Antibody Fv design against a Bacillus IDEAL domain-containing protein

The surface this binder covers lies in the C-terminal half of the target, an IDEAL domain-containing protein from Bacillus, and spans two helical stretches and the short loop between them. All structures and binding effects here are computed, and none is measured.

Target sequence: MKKGKSYTELMKSAARKRLEVQESRNFYVDMILDEIIFNSKAKKLNKEIDVALDNRDLKTFYKLSNEYKQLMKHA

Starting Fv: VH: QVQLVQSGAEVKKPGASVKVSCKASGYDFTSYMIHWVRQAPGQGLEWMGWIDPFSVYINYAQKFQGRVTMTRDTSISTAYMELSRLRSDDTAVYYCARLALPDGSSSGDRQDYWGQGTLVTVSS VL: DIQMTQSPSSLSASVGDRVTITCRASQSVSDDLNWYQQKPGKAPKLLIYAADNLASGVPSRFSGSGSGTDFTLTISSLQPEDFATYYCQQVYDVSPTFGQGTKVEIK

The predicted pose of the binder on its target:
Amino acid sequence: MKKGKSYTELMKSAARKRLEVQESRNFYVDMILDEIIFNSKAKKLNKEIDVALDNRDLKTFYKLSNEYKQLMKHA
Amino acid sequence: QVQLVQSGAEVKKPGASVKVSCKASGYDFTSYMIHWVRQAPGQGLEWMGWIDPFSVYINYAQKFQGRVTMTRDTSISTAYMELSRLRSDDTAVYYCARLALPDGSSSGDRQDYWGQGTLVTVSS
Amino acid sequence: DIQMTQSPSSLSASVGDRVTITCRASQSVSDDLNWYQQKPGKAPKLLIYAADNLASGVPSRFSGSGSGTDFTLTISSLQPEDFATYYCQQVYDVSPTFGQGTKVEIK
């Protein structure tokens, strides 16, 4: 009679699968967090730019627009 | 070596529209605003508006609101100004310019750059 | 929009004269004021930025002063090449308007 897989081999295989799923979740969570942080920064800058225009503040508009451009280049 | 090169002179009838182009070279076109300024014969400089080529934020002088449209095409580093419903008092030289602004990063070489001007003549 | 008013509208002066041109804003523009020189048939050229800073390549006989609403451009010793029209421009507001200009004629 051929021996099937040992209990230890099955448990090691299951542990490997759990690690692979956890690493995929960690990578996915990191990607989602990075997107949320980027979108939050971009949204905050757009609000501040709109406020600068509403306040008719050309200097602040230009400064924030340059910060926005730098954020978009590094995305 | 920064250059702004504008389209040629135009003659228009009252009620028509004109679209002037401004091709930029020698710098990163999207990094600086483009201003449009006109000058009627024997008259002073009149600011018309600006466009930010990166974000397409725009601001028009109140006098031109509803008649002027500023656009750009980043693929050919070109800004455009279109003025509609032309009148005889729209006869002017139209300039595009990259102006020096009072912030720490807007004029690294402490210079402004102007196109050569485009004469638009509106006559009946 | 902020109105910029220059004085005088024109002047005549001799080579070597000290020339002053004033610019008044309808409200405070801090020190966010530029001065330009324009010669006939040519585009304007920046002379002064931030009220009192010389642009690149501008001779030291040109100077600017003032803040808030009242600004002055001075040419300490007028040269023949200074025949031109001079403009102020506020760059404080999102609508950076020009003064009406001052024509300087050499006698």
């Amino acid at each position: 009679m051929k021996k099937g897989k040992s209990y230890t081999e099955l448990m090691k295989s299951a542990a490997r699968k759990r690690l692979e799923v956890q690493e995929s979740r960690n990578f996915y969570v990191d990607m989602i967090l990075d997107e949320i942080i980027f979108n939050s920064k971009a949204k905050k800058l757009n609000k501040e730019i709109d406020v600068a225009l509403d306040n008719r503040d050309l200097k602040t508009f230009y400064k924030l627009s340059n910060e926005y451009k730098q954020l978009m280049k590094h995305a | 070596q920064v250059q702004l090169v504008q389209s040629g002179a135009e003659v228009k009838k009252p009620g028509a529209s004109v679209k002037v182009s401004c091709k930029a070279s020698g710098y990163d076109f999207t990094s600086y605003m483009i201003h449009w300024v006109r000058q009627a014969p024997g008259q002073g400089l009149e600011w018309m508006g600006w466009i930010d080529p990166f974000s397409v934020y725009i601001n028009y002088a109140q006098k031109f609101q509803g008649r002027v449209t500023m656009t750009r095409d980043t693929s050919i580093s070109t800004a455009y100004m279109e003025l509609s419903r032309l009148r005889s008092d729209d006869t002017a030289v139209y300039y595009c310019a990259r102006l020096a602004l009072p912030d720490g990063s807007s004029s690294g070489d402490r210079q402004d750059y102007w196109g050569q001007g485009t004469l638009v003549t509106v006559s009946s | 929009d902020i109105q910029m008013t220059q004085s005088p509208s024109s002047l005549s002066a001799s080579v070597g004269d000290r020339v002053t041109i004033t610019c008044r804003a309808s409200q405070s523009v801090s020190d966010d004021l530029n001065w330009y020189q324009q010669k006939p048939g040519k585009a304007p050229k920046l002379l002064i930025y931030a009220a009192d800073n010389l642009a690149s390549g501008v001779p030291s006989r040109f100077s600017g002063s003032g803040s808030g609403t009242d600004f002055t451009l001075t040419i300490s010793s007028l040269q023949p090449e200074d025949f031109a029209t001079y403009y102020c421009q506020q760059v404080y507001d999102v609508s950076p308007t020009f003064g009406q200009g001052t024509k300087v004629e050499i006698k």

Binder residues carry H: for the heavy chain or L: for the light chain, and unprefixed residues are the target's. Numbering is sequential along each chain and follows no antibody scheme. Each design is made from, and compared with, the parent, meaning the best design so far.

Design 1 puts glutamate in place of H:Tyr32 in CDR-H1 and isoleucine in place of L:Val94 in CDR-L3. The starting Fv has no reliable modelled placement, so the old contacts are unknown. With these mutations, the target is predicted to find it a tighter partner. H:Glu32 hydrogen-bonds to Tyr62, while L:Ile94 rests against Leu53, Arg56, Leu58 and Phe61 and makes a backbone-to-backbone hydrogen bond with Arg56. A polar anchor and extra hydrophobic bulk may both help, though their effects cannot be separated. This becomes the parent.

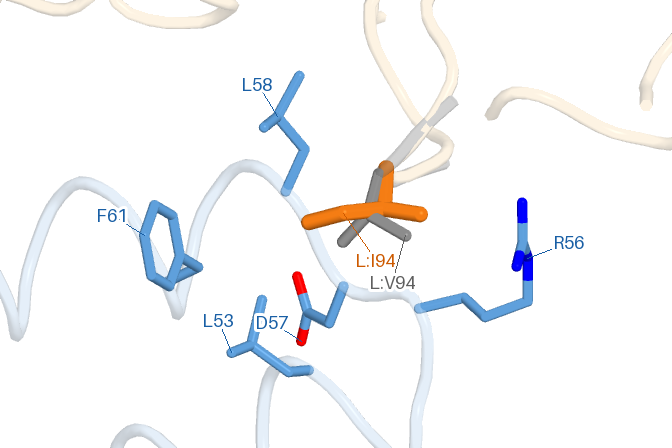
Isoleucine in place of L:Val94 near Leu53, Arg56, Leu58 and Phe61, with the old side chain gray, the new one orange and target residues blue. Only one of the repeated predictions is pictured each time, with dashes for its possible hydrogen bonds; the description keeps to bonds found in a majority of the models.

Design 2 has aspartate in place of H:Tyr57, a CDR-H2 residue that lies against Ile49, Leu53 and Phe61 and hydrogen-bonds to Asp50. The computed read is a large loss in affinity. The Fv no longer settles convincingly on the target. A carboxylate here would probably repel Asp50 and sit poorly among nonpolar side chains.

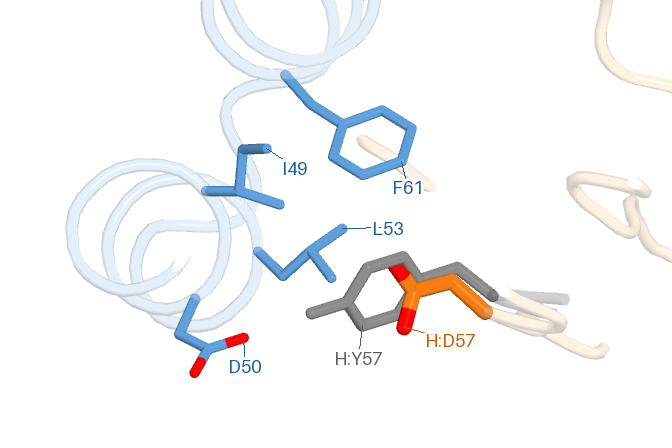
Aspartate in place of H:Tyr57, with Ile49, Asp50, Leu53 and Phe61.

Design 3 combines leucine in place of the same H:Tyr57 with serine in place of H:Thr30, which makes a backbone hydrogen bond to Lys69 from CDR-H1. Predicted binding shows a loss relative to the parent. H:Leu57 keeps only the Phe61 contact, H:Ser30 just grazes Lys69, and H:Leu101 comes away from Leu58. The thinner interface may explain the loss, but neither mutation can be blamed alone.

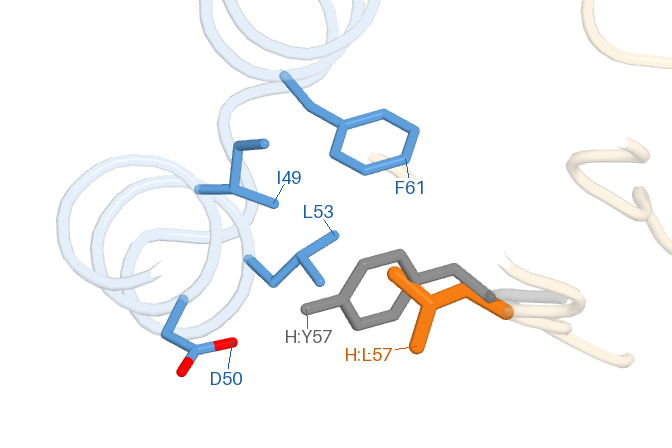
Leucine in place of H:Tyr57, with Ile49, Asp50, Leu53 and Phe61.

Design 4 has valine in place of H:Ser106, which makes a backbone hydrogen bond to Tyr62 from CDR-H3, and tyrosine in place of L:Ile94, which touches Leu53, Arg56, Leu58 and Phe61. Set against the parent, it is predicted to be a far weaker binder. No dependable pose remains. Tyrosine may be too bulky beside the target's loop, or the branched valine may disturb CDR-H3.

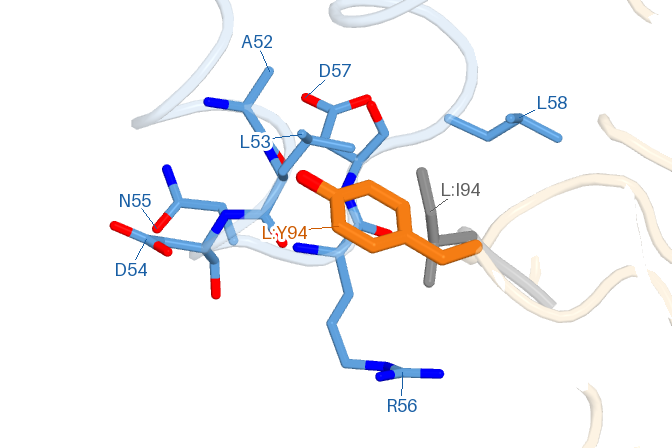
Tyrosine in place of L:Ile94, overlaid on the parent's pose beside the target stretch from Ala52 to Leu58.

Design 5 puts isoleucine in place of both H:Phe54, which reaches Tyr68, Lys69 and Met72 from CDR-H2, and H:Pro102, which leans on Lys59 from CDR-H3. Were the binder to take on both, the expected result would be a loss of binding. H:Ile54 touches only Lys69, and H:Ile102 makes no lasting contact. Around Lys69, the salt bridge passes from H:Asp52 to H:Asp28 and the backbone bonds from H:Thr30 and H:Ser31 go, although H:Thr30 forms another hydrogen bond and H:Asp52 meets Phe61. Reduced packing at either mutated site could be responsible.

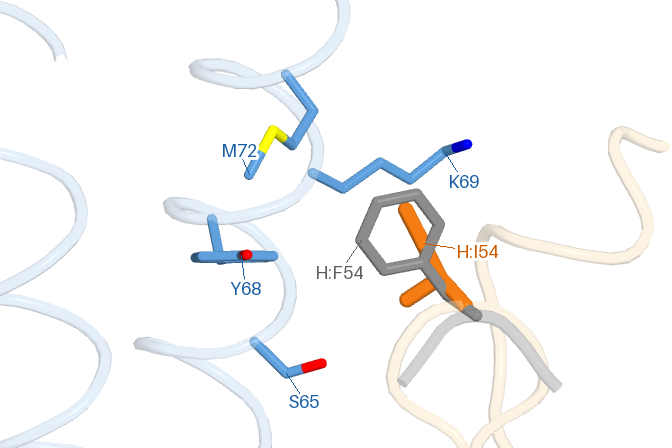
Isoleucine in place of H:Phe54, with Ser65, Tyr68, Lys69 and Met72.

Design 6 has lysine in place of L:Ser95, which hydrogen-bonds to Arg56 from CDR-L3. With this mutation, the target is predicted to find the Fv a looser partner. The lysine only brushes Arg56, and probably trades a hydrogen bond for the repulsion of like charges.

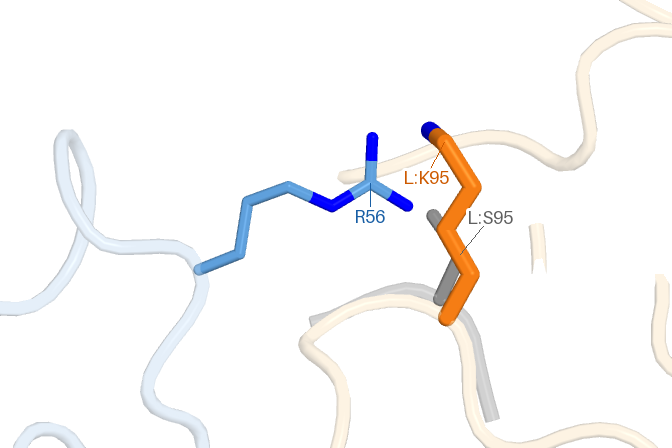
Lysine in place of L:Ser95, with Arg56.

Design 7 has aspartate in place of H:Ser31, a CDR-H1 residue with a backbone hydrogen bond to Lys69. The computed read is a gain in affinity. H:Asp31 keeps that bond and adds a salt bridge to Lys73, while H:Leu101 loses touch with Leu58. Negative charge likely suits this lysine-rich end of the helix. This becomes the parent.

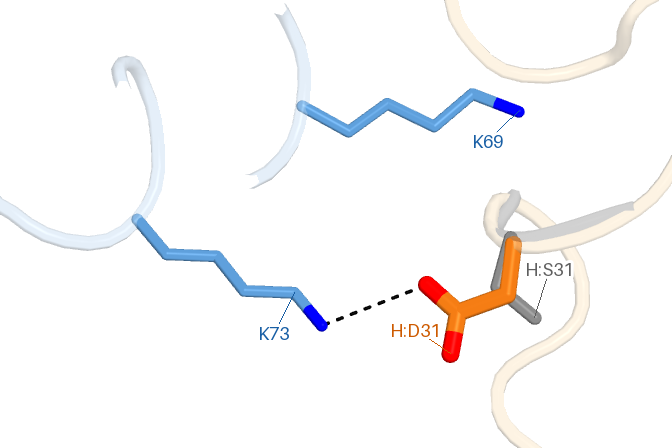
Aspartate in place of H:Ser31, with Lys69 and Lys73.

Design 8 has leucine in place of H:Phe54, whose ring lies on Tyr68, Lys69 and Met72. Modelled binding to the target shows a loss relative to the parent. Leucine retains Tyr68 and Lys69 but, like the isoleucine in design 5, misses Met72. The reach and flat face of the ring appear to matter beyond simple hydrophobicity.

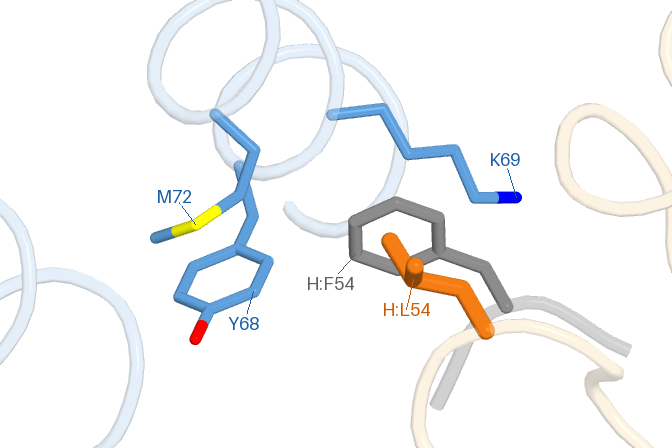
Leucine in place of H:Phe54, with Tyr68, Lys69 and Met72.

Design 9 has tyrosine in place of L:Asp32, which forms a salt bridge with Lys59 from CDR-L1. It is predicted to bind about as well as the parent. The tyrosine lies against Lys59 and hydrogen-bonds to it, and H:His35 replaces H:Glu32 as the hydrogen-bond partner of Tyr62. Either the new contacts compensate or the salt bridge contributes little. The parent is kept.

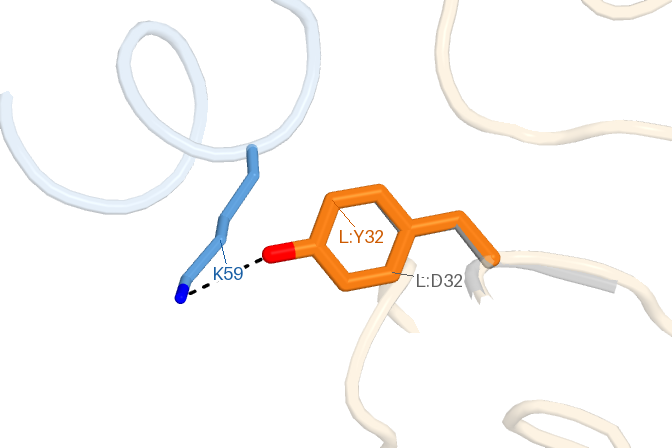
Tyrosine in place of L:Asp32, with Lys59.

Design 10 has tryptophan in place of L:Val91, a CDR-L3 residue at the edge of contact with Leu58. Were the binder to take this on, the expected result would be a loss of binding. Tryptophan does pack against Leu58, but the backbone-to-backbone hydrogen bond between L:Tyr92 and Leu58 disappears. The large ring probably nudges the two loops out of alignment.

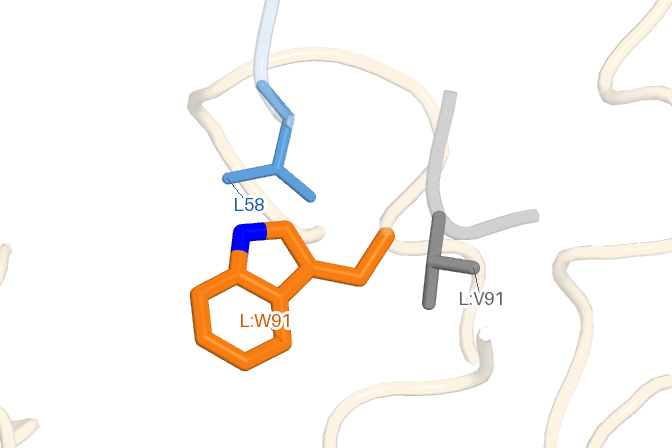
Tryptophan in place of L:Val91, with Leu58.

Design 11 has tyrosine in place of L:Asp93, which sits against Arg56 in CDR-L3 and forms a salt bridge with it. With this mutation, the target is predicted to find the Fv a much looser partner. The model gives no trustworthy placement. The charge pair may be a key anchor, although the added bulk could also be at fault.

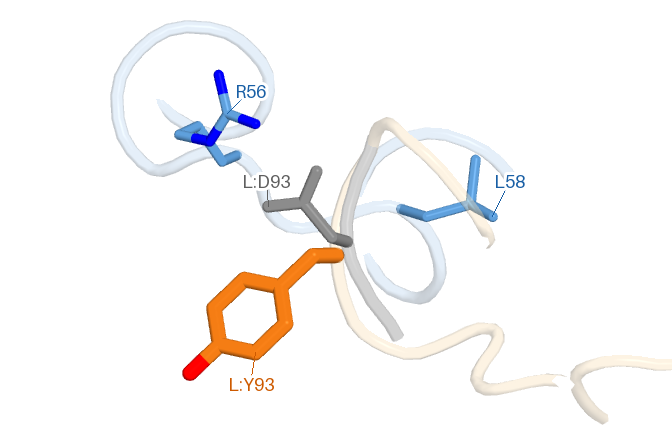
Tyrosine in place of L:Asp93, with Arg56 and Leu58.

Design 12 has glutamate in place of L:Asp32, the salt-bridge partner of Lys59. The computed read is no real difference in affinity. The longer acid holds no consistent target contact, which together with design 9 suggests that this salt bridge is dispensable. The parent is kept.

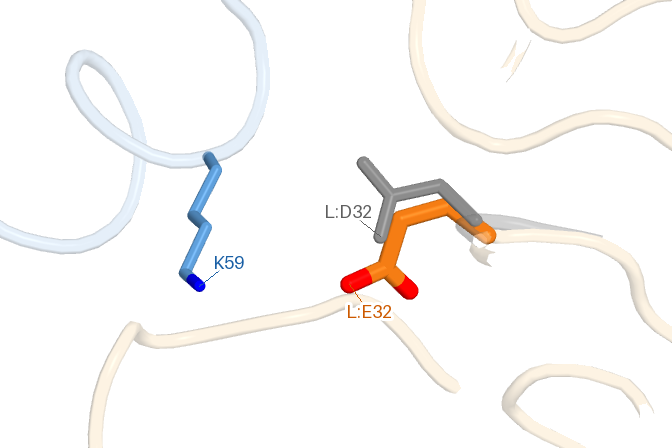
Glutamate in place of L:Asp32, with Lys59.

Design 13 has glutamate in place of H:Asp52, which forms a salt bridge with Lys69 from CDR-H2. Predicted binding shows a gain over the parent. H:Glu52 keeps the bridge and also packs against Phe61, while H:Tyr57 gives up its hydrogen bond to Asp50. The extra methylene probably lets one side chain serve both the ring and the lysine. This becomes the parent.

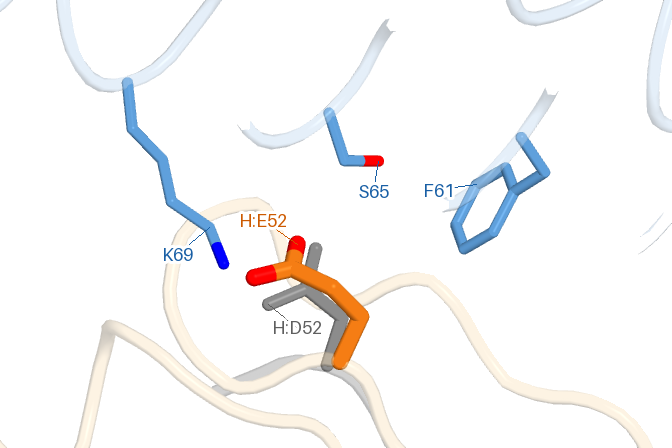
Glutamate in place of H:Asp52, with Phe61, Ser65 and Lys69.

Design 14 has isoleucine in place of H:Tyr57, which now touches Ile49, Leu53 and Phe61. Set against the parent, it is predicted to be a roughly equivalent binder. Isoleucine keeps only Phe61, so the tyrosine's wider packing seems to add little in this parent. Leucine made the same lone contact in design 3, whose poorer result may reflect its second mutation, its earlier parent or the different side-chain shape. The parent is kept.

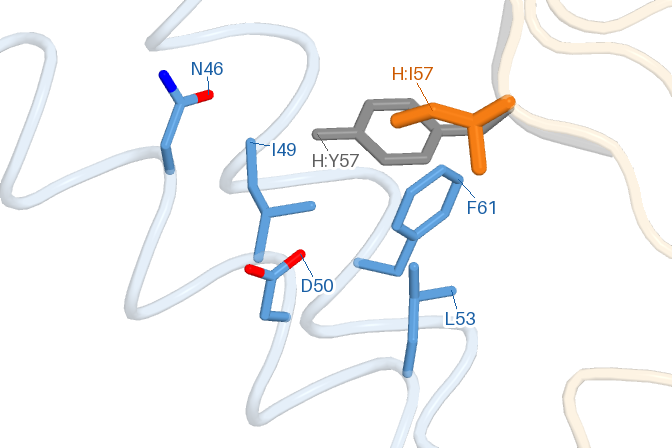
Isoleucine in place of H:Tyr57, with Asn46, Ile49, Asp50, Leu53 and Phe61.

Design 15 has isoleucine in place of H:Trp50, the CDR-H2 residue covering Leu53, Leu58 and Phe61. Were the binder to take this on, the expected result would be a large loss of binding. H:Ile50 touches Tyr62 instead, and H:His35 takes over the Tyr62 hydrogen bond from H:Glu32. L:Ile94 regains contact with Leu53 and Phe61, but apparently cannot replace the broad indole over this hydrophobic patch.

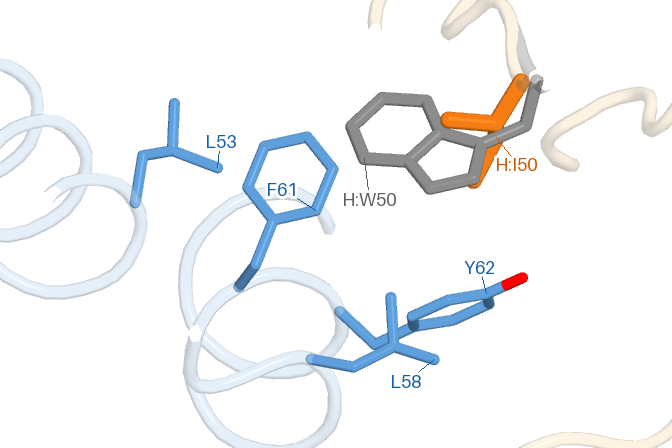
Isoleucine in place of H:Trp50, with Leu53, Leu58, Phe61 and Tyr62.

Design 16 has aspartate in place of H:Glu32, which hydrogen-bonds to Tyr62. With this mutation, the target is predicted to find the Fv an essentially unchanged partner. Aspartate keeps the bond and also rests against Tyr62, so either length of acid seems to serve. The parent is kept.

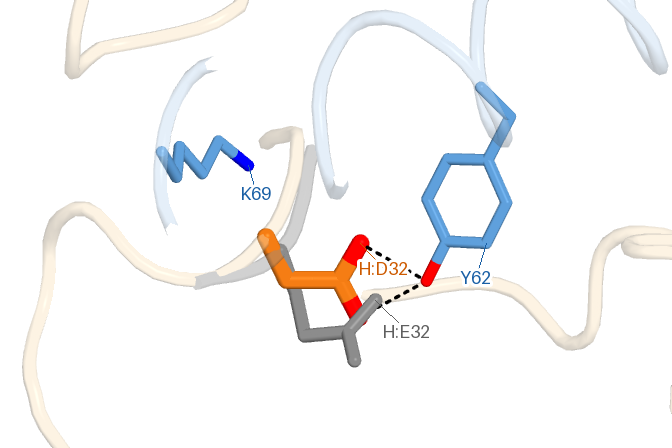
Aspartate in place of H:Glu32, with Tyr62 and Lys69.

Design 17 pairs lysine in place of H:Tyr57, which touches Ile49, Leu53 and Phe61, with proline in place of H:Leu101, which touches Tyr62 from CDR-H3. The computed read is no real difference in affinity. H:Lys57 forms a salt bridge with Asp50 and lies along Leu53 and Phe61, while H:Pro101 keeps the Tyr62 contact and H:Pro102 joins it. Lysine plausibly suits a site where aspartate fares badly, though the two mutations could offset each other. The parent is kept.

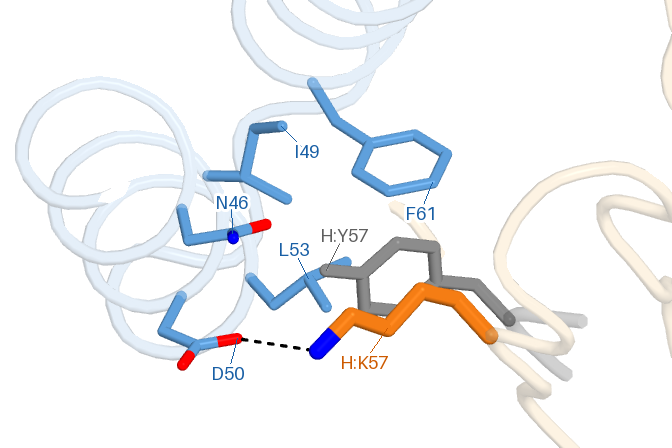
Lysine in place of H:Tyr57, with Asn46, Ile49, Asp50, Leu53 and Phe61.

The best design overall is design 13, which carries H:Asp31, H:Glu32, H:Glu52 and L:Ile94. It is predicted to bind far better than the starting Fv, with moderate confidence in the modelled interface.

Final Fv: VH: QVQLVQSGAEVKKPGASVKVSCKASGYDFTDEMIHWVRQAPGQGLEWMGWIEPFSVYINYAQKFQGRVTMTRDTSISTAYMELSRLRSDDTAVYYCARLALPDGSSSGDRQDYWGQGTLVTVSS VL: DIQMTQSPSSLSASVGDRVTITCRASQSVSDDLNWYQQKPGKAPKLLIYAADNLASGVPSRFSGSGSGTDFTLTISSLQPEDFATYYCQQVYDISPTFGQGTKVEIK

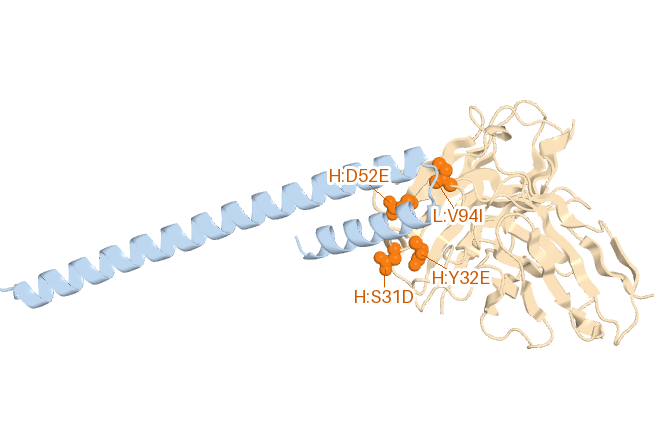
The whole final complex, with the target pale blue, the binder pale orange and the side chains that differ from the start as orange spheres.

Against this target, the predictions favor a hydrophobic center flanked by acids. Leu53, Leu58 and Phe61 call for the broad ring of H:Trp50, supported by H:Met33, and Tyr68, Lys69 and Met72 call for the ring of H:Phe54. The lysines of that helix suit aspartate at H:31 and glutamate at H:52, and Tyr62 accepts either acid at H:32. At the target's loop, the predictions favor keeping L:Asp93 and L:Ser95 facing Arg56, which also pairs with the framework residue L:Asp1, and preserving the backbone bonds made by L:Tyr92 and L:Ile94. There is more freedom at L:32 and H:57.

The predictions disfavor an acid at H:57 beside Asp50, a lysine at L:95 beside Arg56, and aliphatic replacements for H:Trp50 or H:Phe54. They also disfavor large aromatics at L:91 and L:93, and possibly at L:94, where tyrosine appears only alongside another mutation.